Scientist: The target is an AsnC-family transcriptional regulator from Pseudomonadota, possibly just one domain of it.

Its sequence is: MTFIVMVELERERIDQLDAFRRIVRKEVQVQQCYYVTGEADFTLICTARNMADFEALTQRLFFENANVRRFRTSVVMDRAKVGLSVSTEEE

The starting minibinder, 87 residues long, is: SDRQVVELRREVNPDPDDPAAAPHPLTVVLVLVDGALTIDMRLPESDGPYTDEQLAVIKDVRSEALAIGEAMLDGWKERARARAAAQ

Predicted starting complex, target first:
């Protein structure tokens, strides 16, 4: 199963952003992590075997870290296209 | 057109040594729109790590929210099958 998770932190100083990145980098189930503009600070692409496995991941990422104010999970219905390629061709 | 919203709200004591402290909200909002489920959880404020007691409340709400989310998805799948069979 694939999950898109938007994360809002309580405290957003550089050291606290770096602390969150370190937590995320330890987790093999977090496939991608982006520092984004908008309401959320980070957007994660996570994988899990099932909902219970995802619940355990959220505990390690968010509940044992009191700096997470909010997270919003979208359960992915279909991975219609997956890729990160950006064209580097110039005129 | 197929939309459901469920809200869970609980309260957490921010100071385990002061039972008169104003509680902090813990909320989960589940939204289902045409089979697309989102689960939006807002955690209580804390200056340090959560206590075991606070974590137990957070975990209970998360488990309840997951059970509700699964039921919402199952209900949508049943309605989707019924619509397909009627066509």
């Amino acid at each position: 199963m694939t999950f898109i998770v938007m994360v809002e932190l309580e405290r957003e100083r550089i050291d606290q952003l770096d602390a969150f990145r370190r937590i995320v980098r330890k987790e093999v189930q977090v496939q991608q992590c982006y520092y984004v503009t908008g309401e959320a600070d980070f957007t994660l692409i996570c994988t899990a075997r099932n909902m219970a496995d995802f619940e355990a991941l959220t505990q390690r990422l968010f509940f044992e870290n009191a700096n997470v104010r909010r997270f919003r999970t979208s359960v992915v219905m279909d991975r219609a296209k997956v890729g990160l390629s950006v064209s580097t061709e110039e005129e | 057109s197929d939309r459901q919203v469920v809200e869970l709200r609980r309260e957490v004591n921010p100071d385990p040594d002061d039972p008169a402290a104003a509680p902090h909200p813990l909320t989960v909002v589940l939204v289902l729109v045409d089979g697309a489920l989102t689960i939006d959880m807002r955690l209580p404020e804390s200056d340090g790590p959560y206590t075991d007691e606070q974590l137990a409340v957070i975990k209970d709400v998360r488990s309840e929210a997951l059970a509700i989310g699964e039921a919402m998805l199952d209900g949508w799948k049943e309605r989707a099958r019924a619509r397909a069979a009627a066509q």

Where does it sit on the target?

Colleague: One binder strand pairs with the target strand running from Arg69 to Val75, while a binder helix lies against the target's helical face, which includes Met51, Glu55 and Phe63. All structures and binding effects here are computed, so experiments might show something different.

Scientist: What happens with p.Asn13His/p.Leu55Gln in the binder? Loop residue Asn13 has no steady target contact, and Leu55, in the helix, rests on target Phe63.

Colleague: Predicted binding is stronger, and this variant becomes the working design. His13 has no steady contact either, and Gln55 only grazes target Gln59 and Phe63. Binder Arg62 gains a hydrogen bond to target Gln59, which may help, but neither substitution can be credited alone.

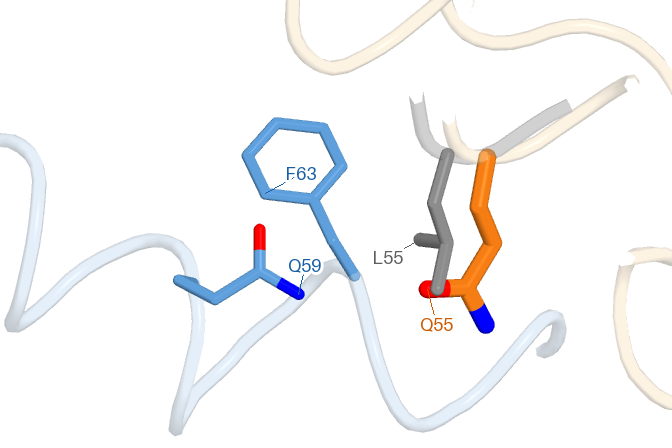
Binder p.Leu55Gln beside target Gln59 and Phe63, with the old side chain gray, the new one orange and target residues blue. These views use one predicted model apiece and draw its polar contacts as dashes; the text counts only contacts that most of the models share.

Scientist: And p.Asp40Glu/p.Lys59Asn? On the binder strand, Asp40 forms a salt bridge with target Arg70 and lies against target Arg72. In the helix, Lys59 brushes target Glu55.

Colleague: The pair is predicted to destabilize the complex greatly and is dropped. Glu40 touches both arginines but lacks the salt bridge, while Asn59 skims target Gln59. Glutamate keeps the charge, so its extra length may misplace the carboxylate, though the helix substitution could also contribute.

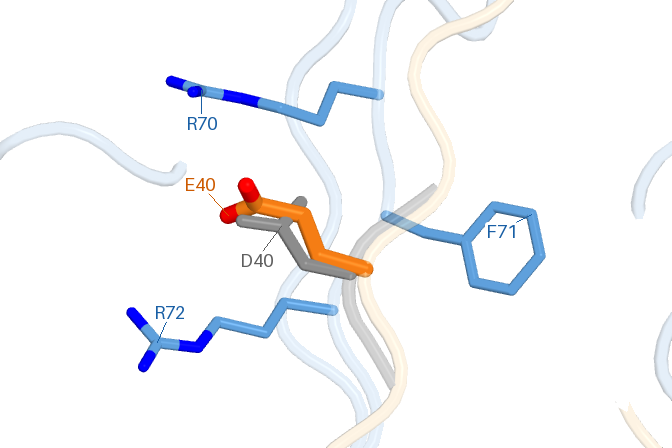
Binder p.Asp40Glu with target Arg70, Phe71 and Arg72.

Scientist: Binder Ala36, on the strand, just reaches target Met77. What does p.Ala36Val do?

Colleague: Predicted binding is weaker, so alanine stays. Valine makes no steady target contact, and losing so faint a touch hardly explains the result.

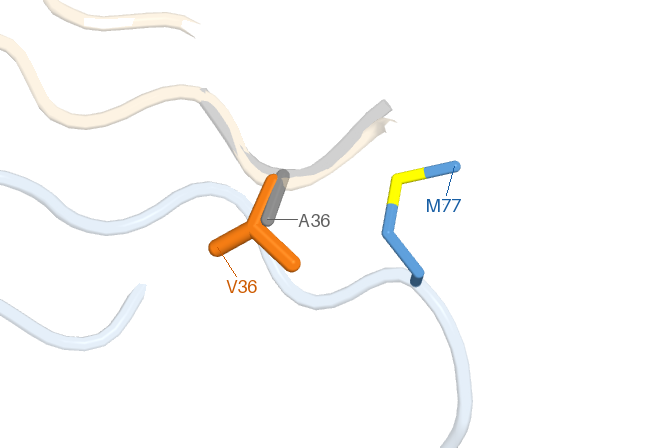
Binder p.Ala36Val near target Met77.

Scientist: How about p.Asp40Val/p.Glu70Arg? It replaces the aspartate paired with target Arg70, and the binder's helical Glu70, which leans on target Met51.

Colleague: Predicted binding is much weaker, and neither is kept. The variant cannot be placed reliably on the target, so its contacts are unknown. Removing an acid beside two target arginines is a plausible cause, but the charge reversal in the helix may matter too.

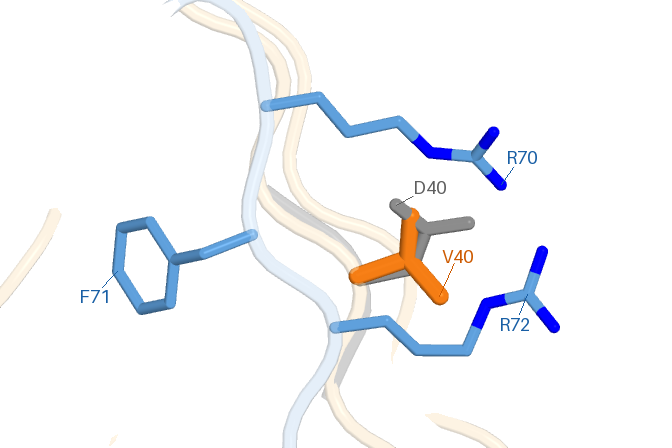
Binder p.Asp40Val, overlaid on the working design's pose, with target Arg70, Phe71 and Arg72.

Scientist: Consider p.Asp34Tyr/p.Arg62Asp. Binder loop residue Asp34 grazes target Met77. Binder Arg62, in the helix, lies against target Glu55, Gln59 and Phe63, with a salt bridge to the first and a hydrogen bond to the second.

Colleague: This is predicted to destabilize the complex severely, so the working design stands. Again no dependable pose emerges. An aspartate near target Glu55 could turn attraction into repulsion, although its effect cannot be separated from the tyrosine's.

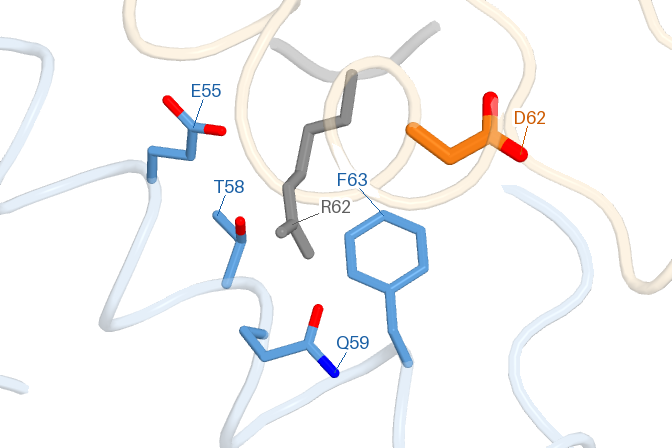
Binder p.Arg62Asp, overlaid on the working design's pose, with target Glu55, Thr58, Gln59 and Phe63.

Scientist: What about p.Glu45Lys/p.Gln55Leu? Binder Glu45 sits in a loop near the similarly charged target Glu10, and binder Gln55 lightly touches target Gln59 and Phe63.

Colleague: Together they are predicted to stabilize the complex, and both enter the working design. Lys45 only brushes target Glu10, and the restored Leu55 packs against target Phe63, while binder Arg62 loses its contacts with target Gln59. Relief of charge repulsion and renewed hydrophobic packing may both contribute.

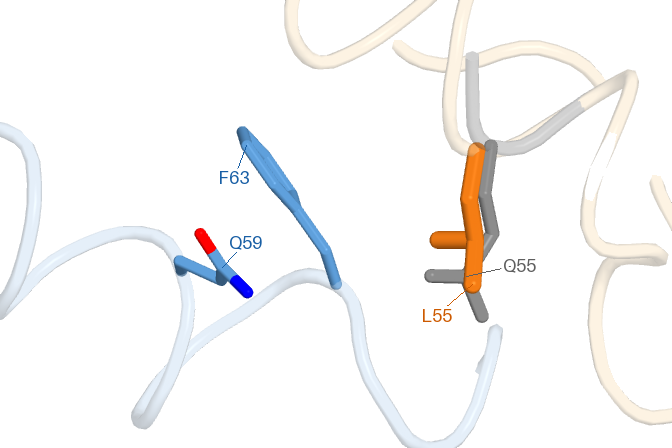
Binder p.Gln55Leu with target Gln59 and Phe63.

Scientist: Binder Arg62 now just rests on target Phe63. What follows from p.Arg62Asn?

Colleague: Predicted binding is stronger, and the substitution is carried forward. Asn62 keeps that contact and adds a hydrogen bond to target Thr58, while binder Leu66 gains packing against target Met51 and Phe54. A short, neutral side chain probably lets the helix settle more snugly. The earlier aspartate is similar in size but brings a negative charge near target Glu55.

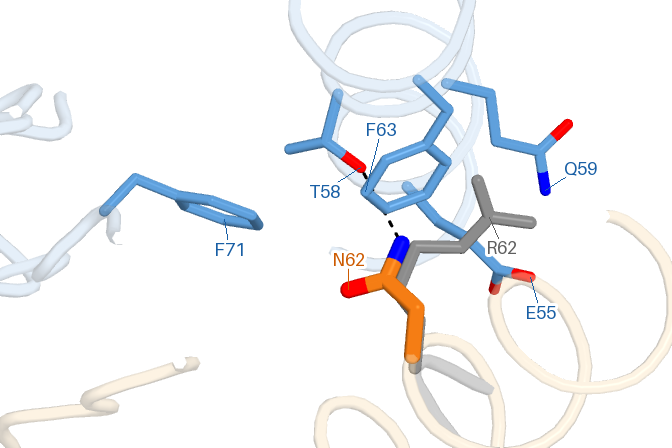
Binder p.Arg62Asn among target Glu55, Thr58, Gln59, Phe63 and Phe71.

Scientist: Take p.Met41Lys/p.Lys59Gln. Binder Met41, on the strand, contacts target Phe63 and Phe71 and shares a backbone hydrogen bond with the latter. Binder Lys59 now lies against target Gln59.

Colleague: Predicted binding is about the same, so neither is adopted. Lys41 keeps both interactions with target Phe71 and trades Phe63 for a salt bridge to target Glu55. The new glutamine grazes target Gln59. Some packing shifts elsewhere, and binder Asn62 and Ser63 lose their hydrogen bonds to the target, so gains and losses may cancel.

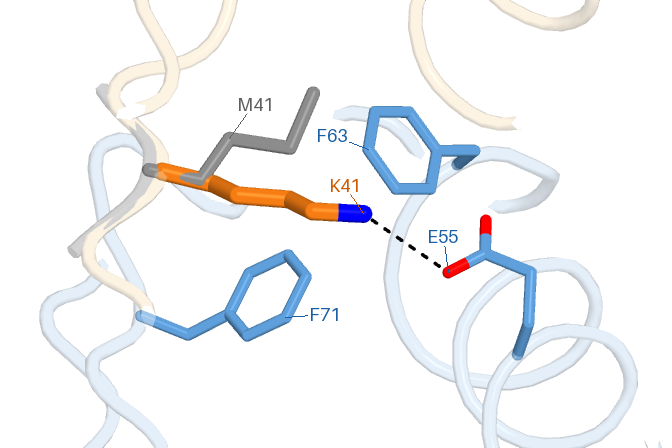
Binder p.Met41Lys with target Glu55, Phe63 and Phe71.

Scientist: What does p.Glu70Ala do where the binder helix meets target Met51?

Colleague: It leaves predicted binding essentially unchanged and is not kept. Alanine still touches that methionine, suggesting the contact does not need the carboxylate.

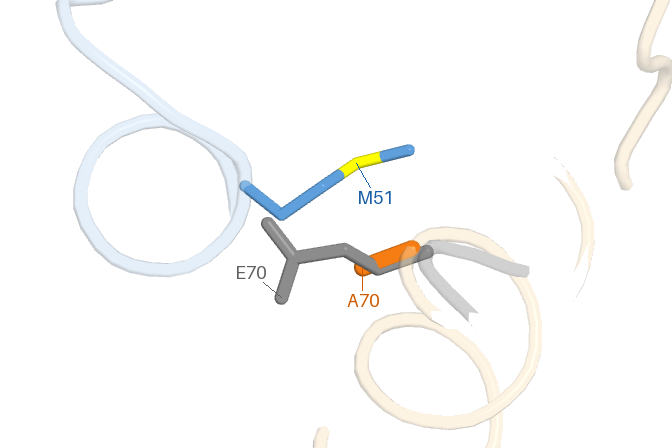
Binder p.Glu70Ala beside target Met51.

Scientist: And p.Met41Leu/p.Tyr50Leu? Binder Met41 touches target Phe63 and Phe71, while Tyr50, in a binder loop, covers target Ala66.

Colleague: That variant is predicted to destabilize the complex and is set aside. Leu41 keeps its backbone bond and packing with target Phe71 but misses Phe63, and Leu50 has no steady contact. Binder Leu43 shifts from target Phe71 to Arg69, and binder Ser46 loses its backbone hydrogen bond to target Arg11. Since the Lys41 variant also gives up that Phe63 contact at no net cost, I suspect the missing tyrosine ring, though it is not isolated.

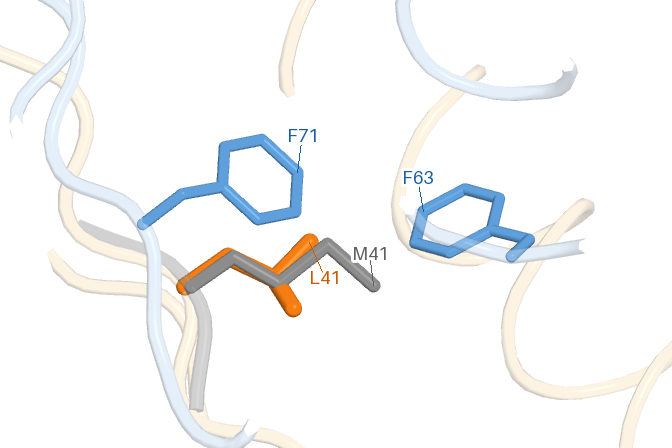
Binder p.Met41Leu with target Phe63 and Phe71.

Scientist: Back at binder Ala36, with its faint touch on target Met77, how does p.Ala36Leu fare?

Colleague: Predicted binding hardly moves, and alanine remains. Leucine finds no steady contact, and binder Trp76 comes off target Met77. Size alone therefore seems not to explain valine's penalty; its branching next to the backbone might.

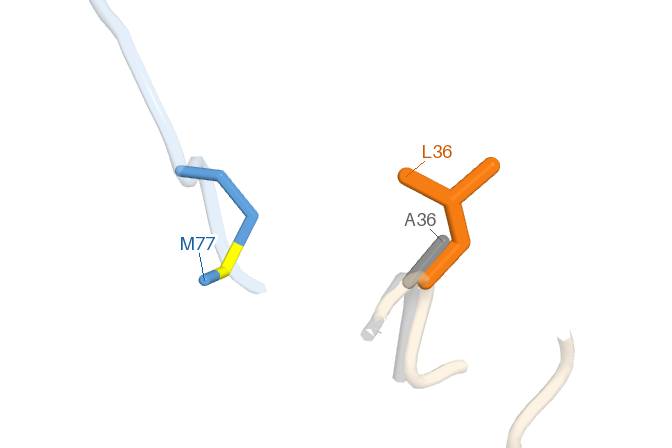
Binder p.Ala36Leu near target Met77.

Scientist: What if p.Met41Phe replaces the methionine lying against target Phe63 and Phe71?

Colleague: The complex is predicted to be about as stable, so methionine stays. Phe41 keeps both ring contacts and the backbone bond. Binder Leu43 gains contact with target Arg69, while binder Ser46 loses its bond to target Arg11. Either hydrophobic side chain appears able to cover this patch.

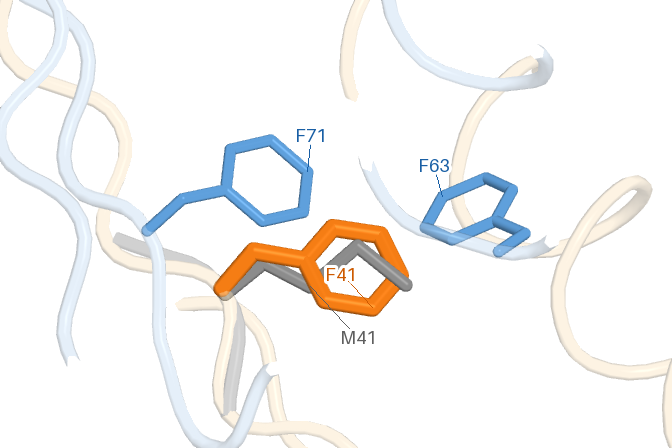
Binder p.Met41Phe with target Phe63 and Phe71.

Scientist: Binder Ile39 pairs with target Thr73, backbone to backbone. What about p.Ile39Phe?

Colleague: There is no real change in predicted binding, and it is not taken up. Phe39 retains the hydrogen bond and adds packing on that threonine. The backbone probably supplies most of what this position offers.

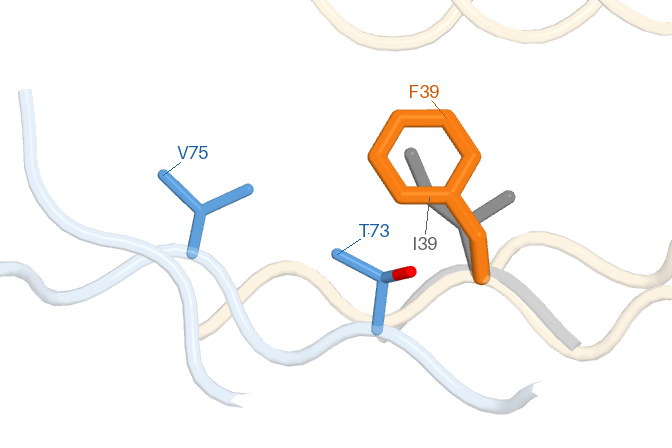
Binder p.Ile39Phe with target Thr73 and Val75.

Scientist: Binder Leu43, on the strand, nestles among target Phe63, Val68 and Phe71, with a backbone bond to target Arg69. What does p.Leu43Trp do?

Colleague: Predicted binding is far weaker, so leucine is retained. Trp43 keeps the backbone bond and touches target Phe62, Val68, Arg69 and Phe71, but no longer Phe63, which binder Lys59 now contacts. The large, rigid ring probably fits poorly in a hollow that suits leucine, even though it reaches more neighbours.

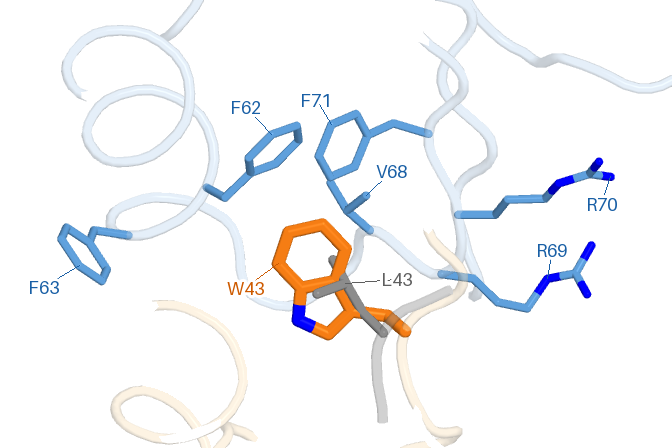
Binder p.Leu43Trp among target Phe62, Phe63, Val68, Arg69, Arg70 and Phe71.

Scientist: How about p.Leu37Met/p.Thr38Asn on the binder strand? Leu37 has a backbone bond and packing with target Val75, and Thr38 skims target Thr73 and Ser74.

Colleague: Predicted binding stays level, and the working design is unchanged. Met37 preserves both interactions and Asn38 hydrogen-bonds to target Ser74, while binder Trp76 loses target Met77. The new bond may do little more than replace one to water.

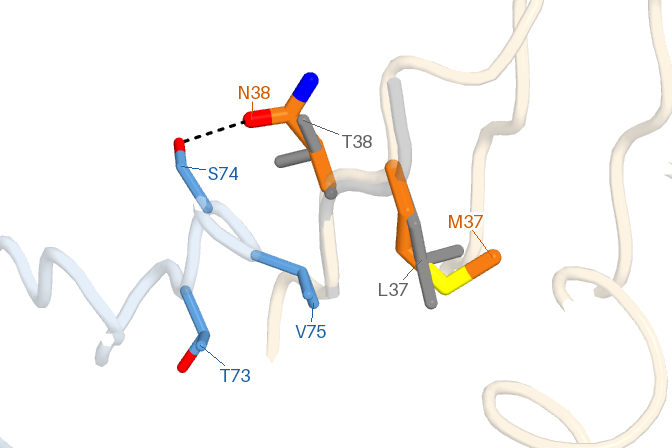
Binder p.Leu37Met/p.Thr38Asn along target Thr73, Ser74 and Val75.

Scientist: And p.Ser46Leu, at the binder loop residue with a backbone hydrogen bond to target Arg11?

Colleague: It is predicted to leave stability much as it is, so serine stays. Leu46 lacks that bond and only grazes target Arg11 and Ala66. Binder Lys45 gains a salt bridge to target Glu10, which may compensate.

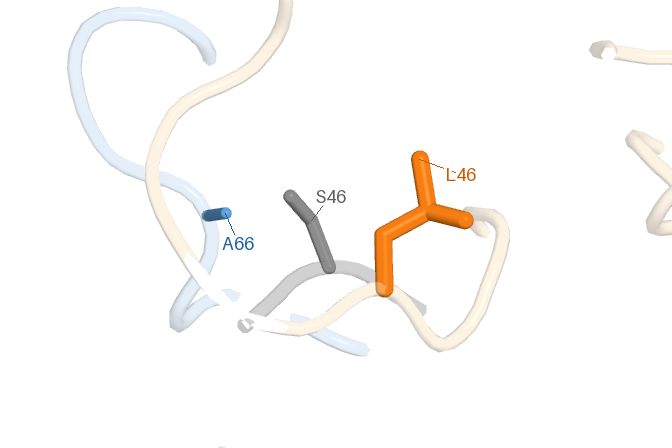
Binder p.Ser46Leu near target Ala66.

Scientist: What comes of p.Leu43Lys/p.Tyr50Phe? Binder Leu43 sits against target Phe63, Val68 and Phe71, and binder Tyr50 against target Ala66.

Colleague: Predicted binding is weaker, and both are discarded. Lys43 keeps the strand pairing and contact with target Phe63, and hydrogen-bonds to the backbone of target Phe62, Asn65 and Val68, but loses its other packing. Phe50 still covers target Ala66. Binder Lys59 gains target Phe63, and binder Ser46 loses its bond. The new hydrogen bonds probably fail to repay placing a charge in a hydrophobic hollow, though the missing tyrosine hydroxyl could count too.

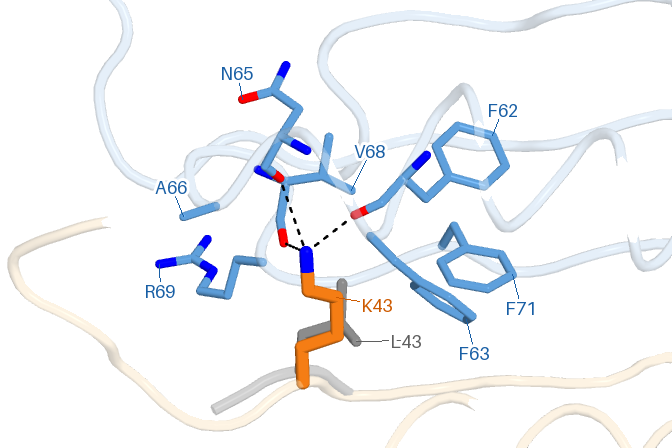
Binder p.Leu43Lys among target Phe62, Phe63, Asn65, Ala66, Val68, Arg69 and Phe71.

Scientist: What does p.Leu37Met do alone, where leucine pairs and packs with target Val75?

Colleague: Predicted binding is comparable, and leucine remains. Met37 makes the same contacts, while binder Trp76 again leaves target Met77. Methionine seems an adequate hydrophobic stand-in.

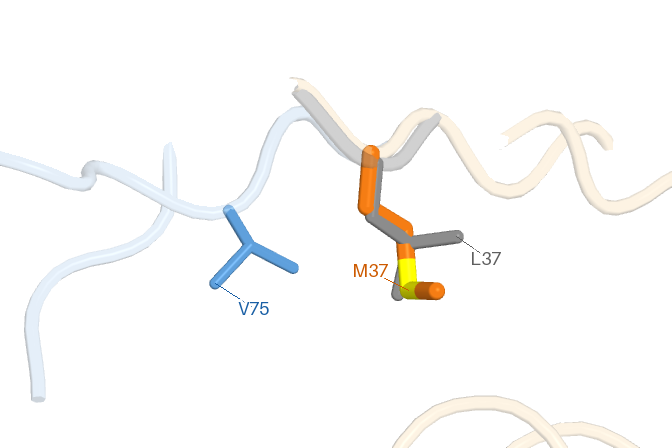
Binder p.Leu37Met beside target Val75.

Scientist: And p.Ile39Leu/p.Arg42Gln on the binder strand? Ile39 bonds to the backbone of target Thr73, and Arg42 lies against target Arg70, positive beside positive.

Colleague: The predicted effect is neutral, so neither is carried forward. Leu39 keeps the bond and adds packing on the threonine, Gln42 still touches target Arg70, and binder Trp76 loses target Met77. The repulsion may be mild to begin with, or its relief may be offset.

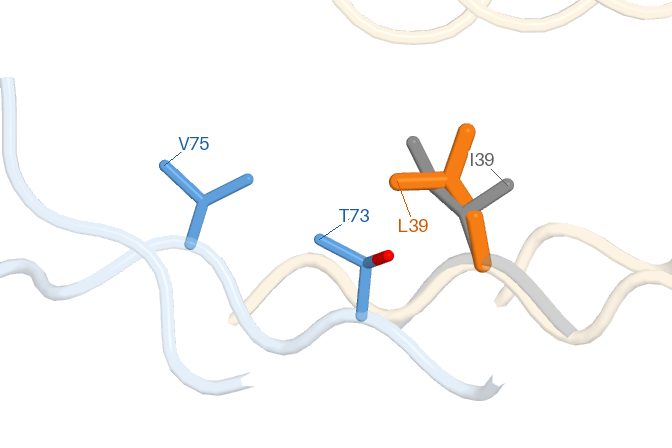
Binder p.Ile39Leu with target Thr73 and Val75.

Scientist: Which design comes out best overall?

Colleague: The one carrying p.Asn13His/p.Glu45Lys/p.Arg62Asn, with Leu55 back in place. Its predicted binding is much stronger than the starting design's, and its interface is modelled with confidence.

Its sequence is: SDRQVVELRREVHPDPDDPAAAPHPLTVVLVLVDGALTIDMRLPKSDGPYTDEQLAVIKDVNSEALAIGEAMLDGWKERARARAAAQ

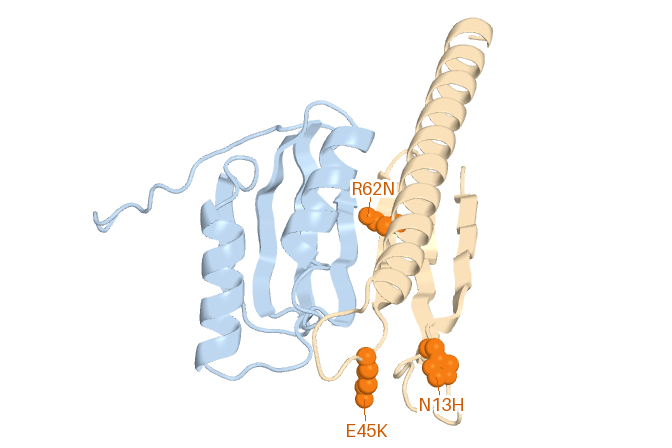
The final complex, with the target pale blue, the binder pale orange and side chains that differ from the start as orange spheres.

Scientist: So what does this target want from a binder?

Colleague: The predictions favor a strand whose positions 37, 39, 41 and 43 pair with the backbone of target Val75, Thr73, Phe71 and Arg69. The first three accept some other hydrophobic side chains, while 43 does best with leucine. Binder Met41, Leu43, Leu55 and Ile58 form a hydrophobic cluster around target Phe63.

Around that core, they favor aspartate at binder position 40 for target Arg70, a compact, neutral asparagine at 62 for target Thr58, and probably an aromatic ring at 50 over target Ala66. They argue against tryptophan at binder position 43 and valine at 36. Less certainly, because those substitutions come in pairs, they also disfavor lysine at 43, replacing Asp40, and acids facing target Glu10 or Glu55.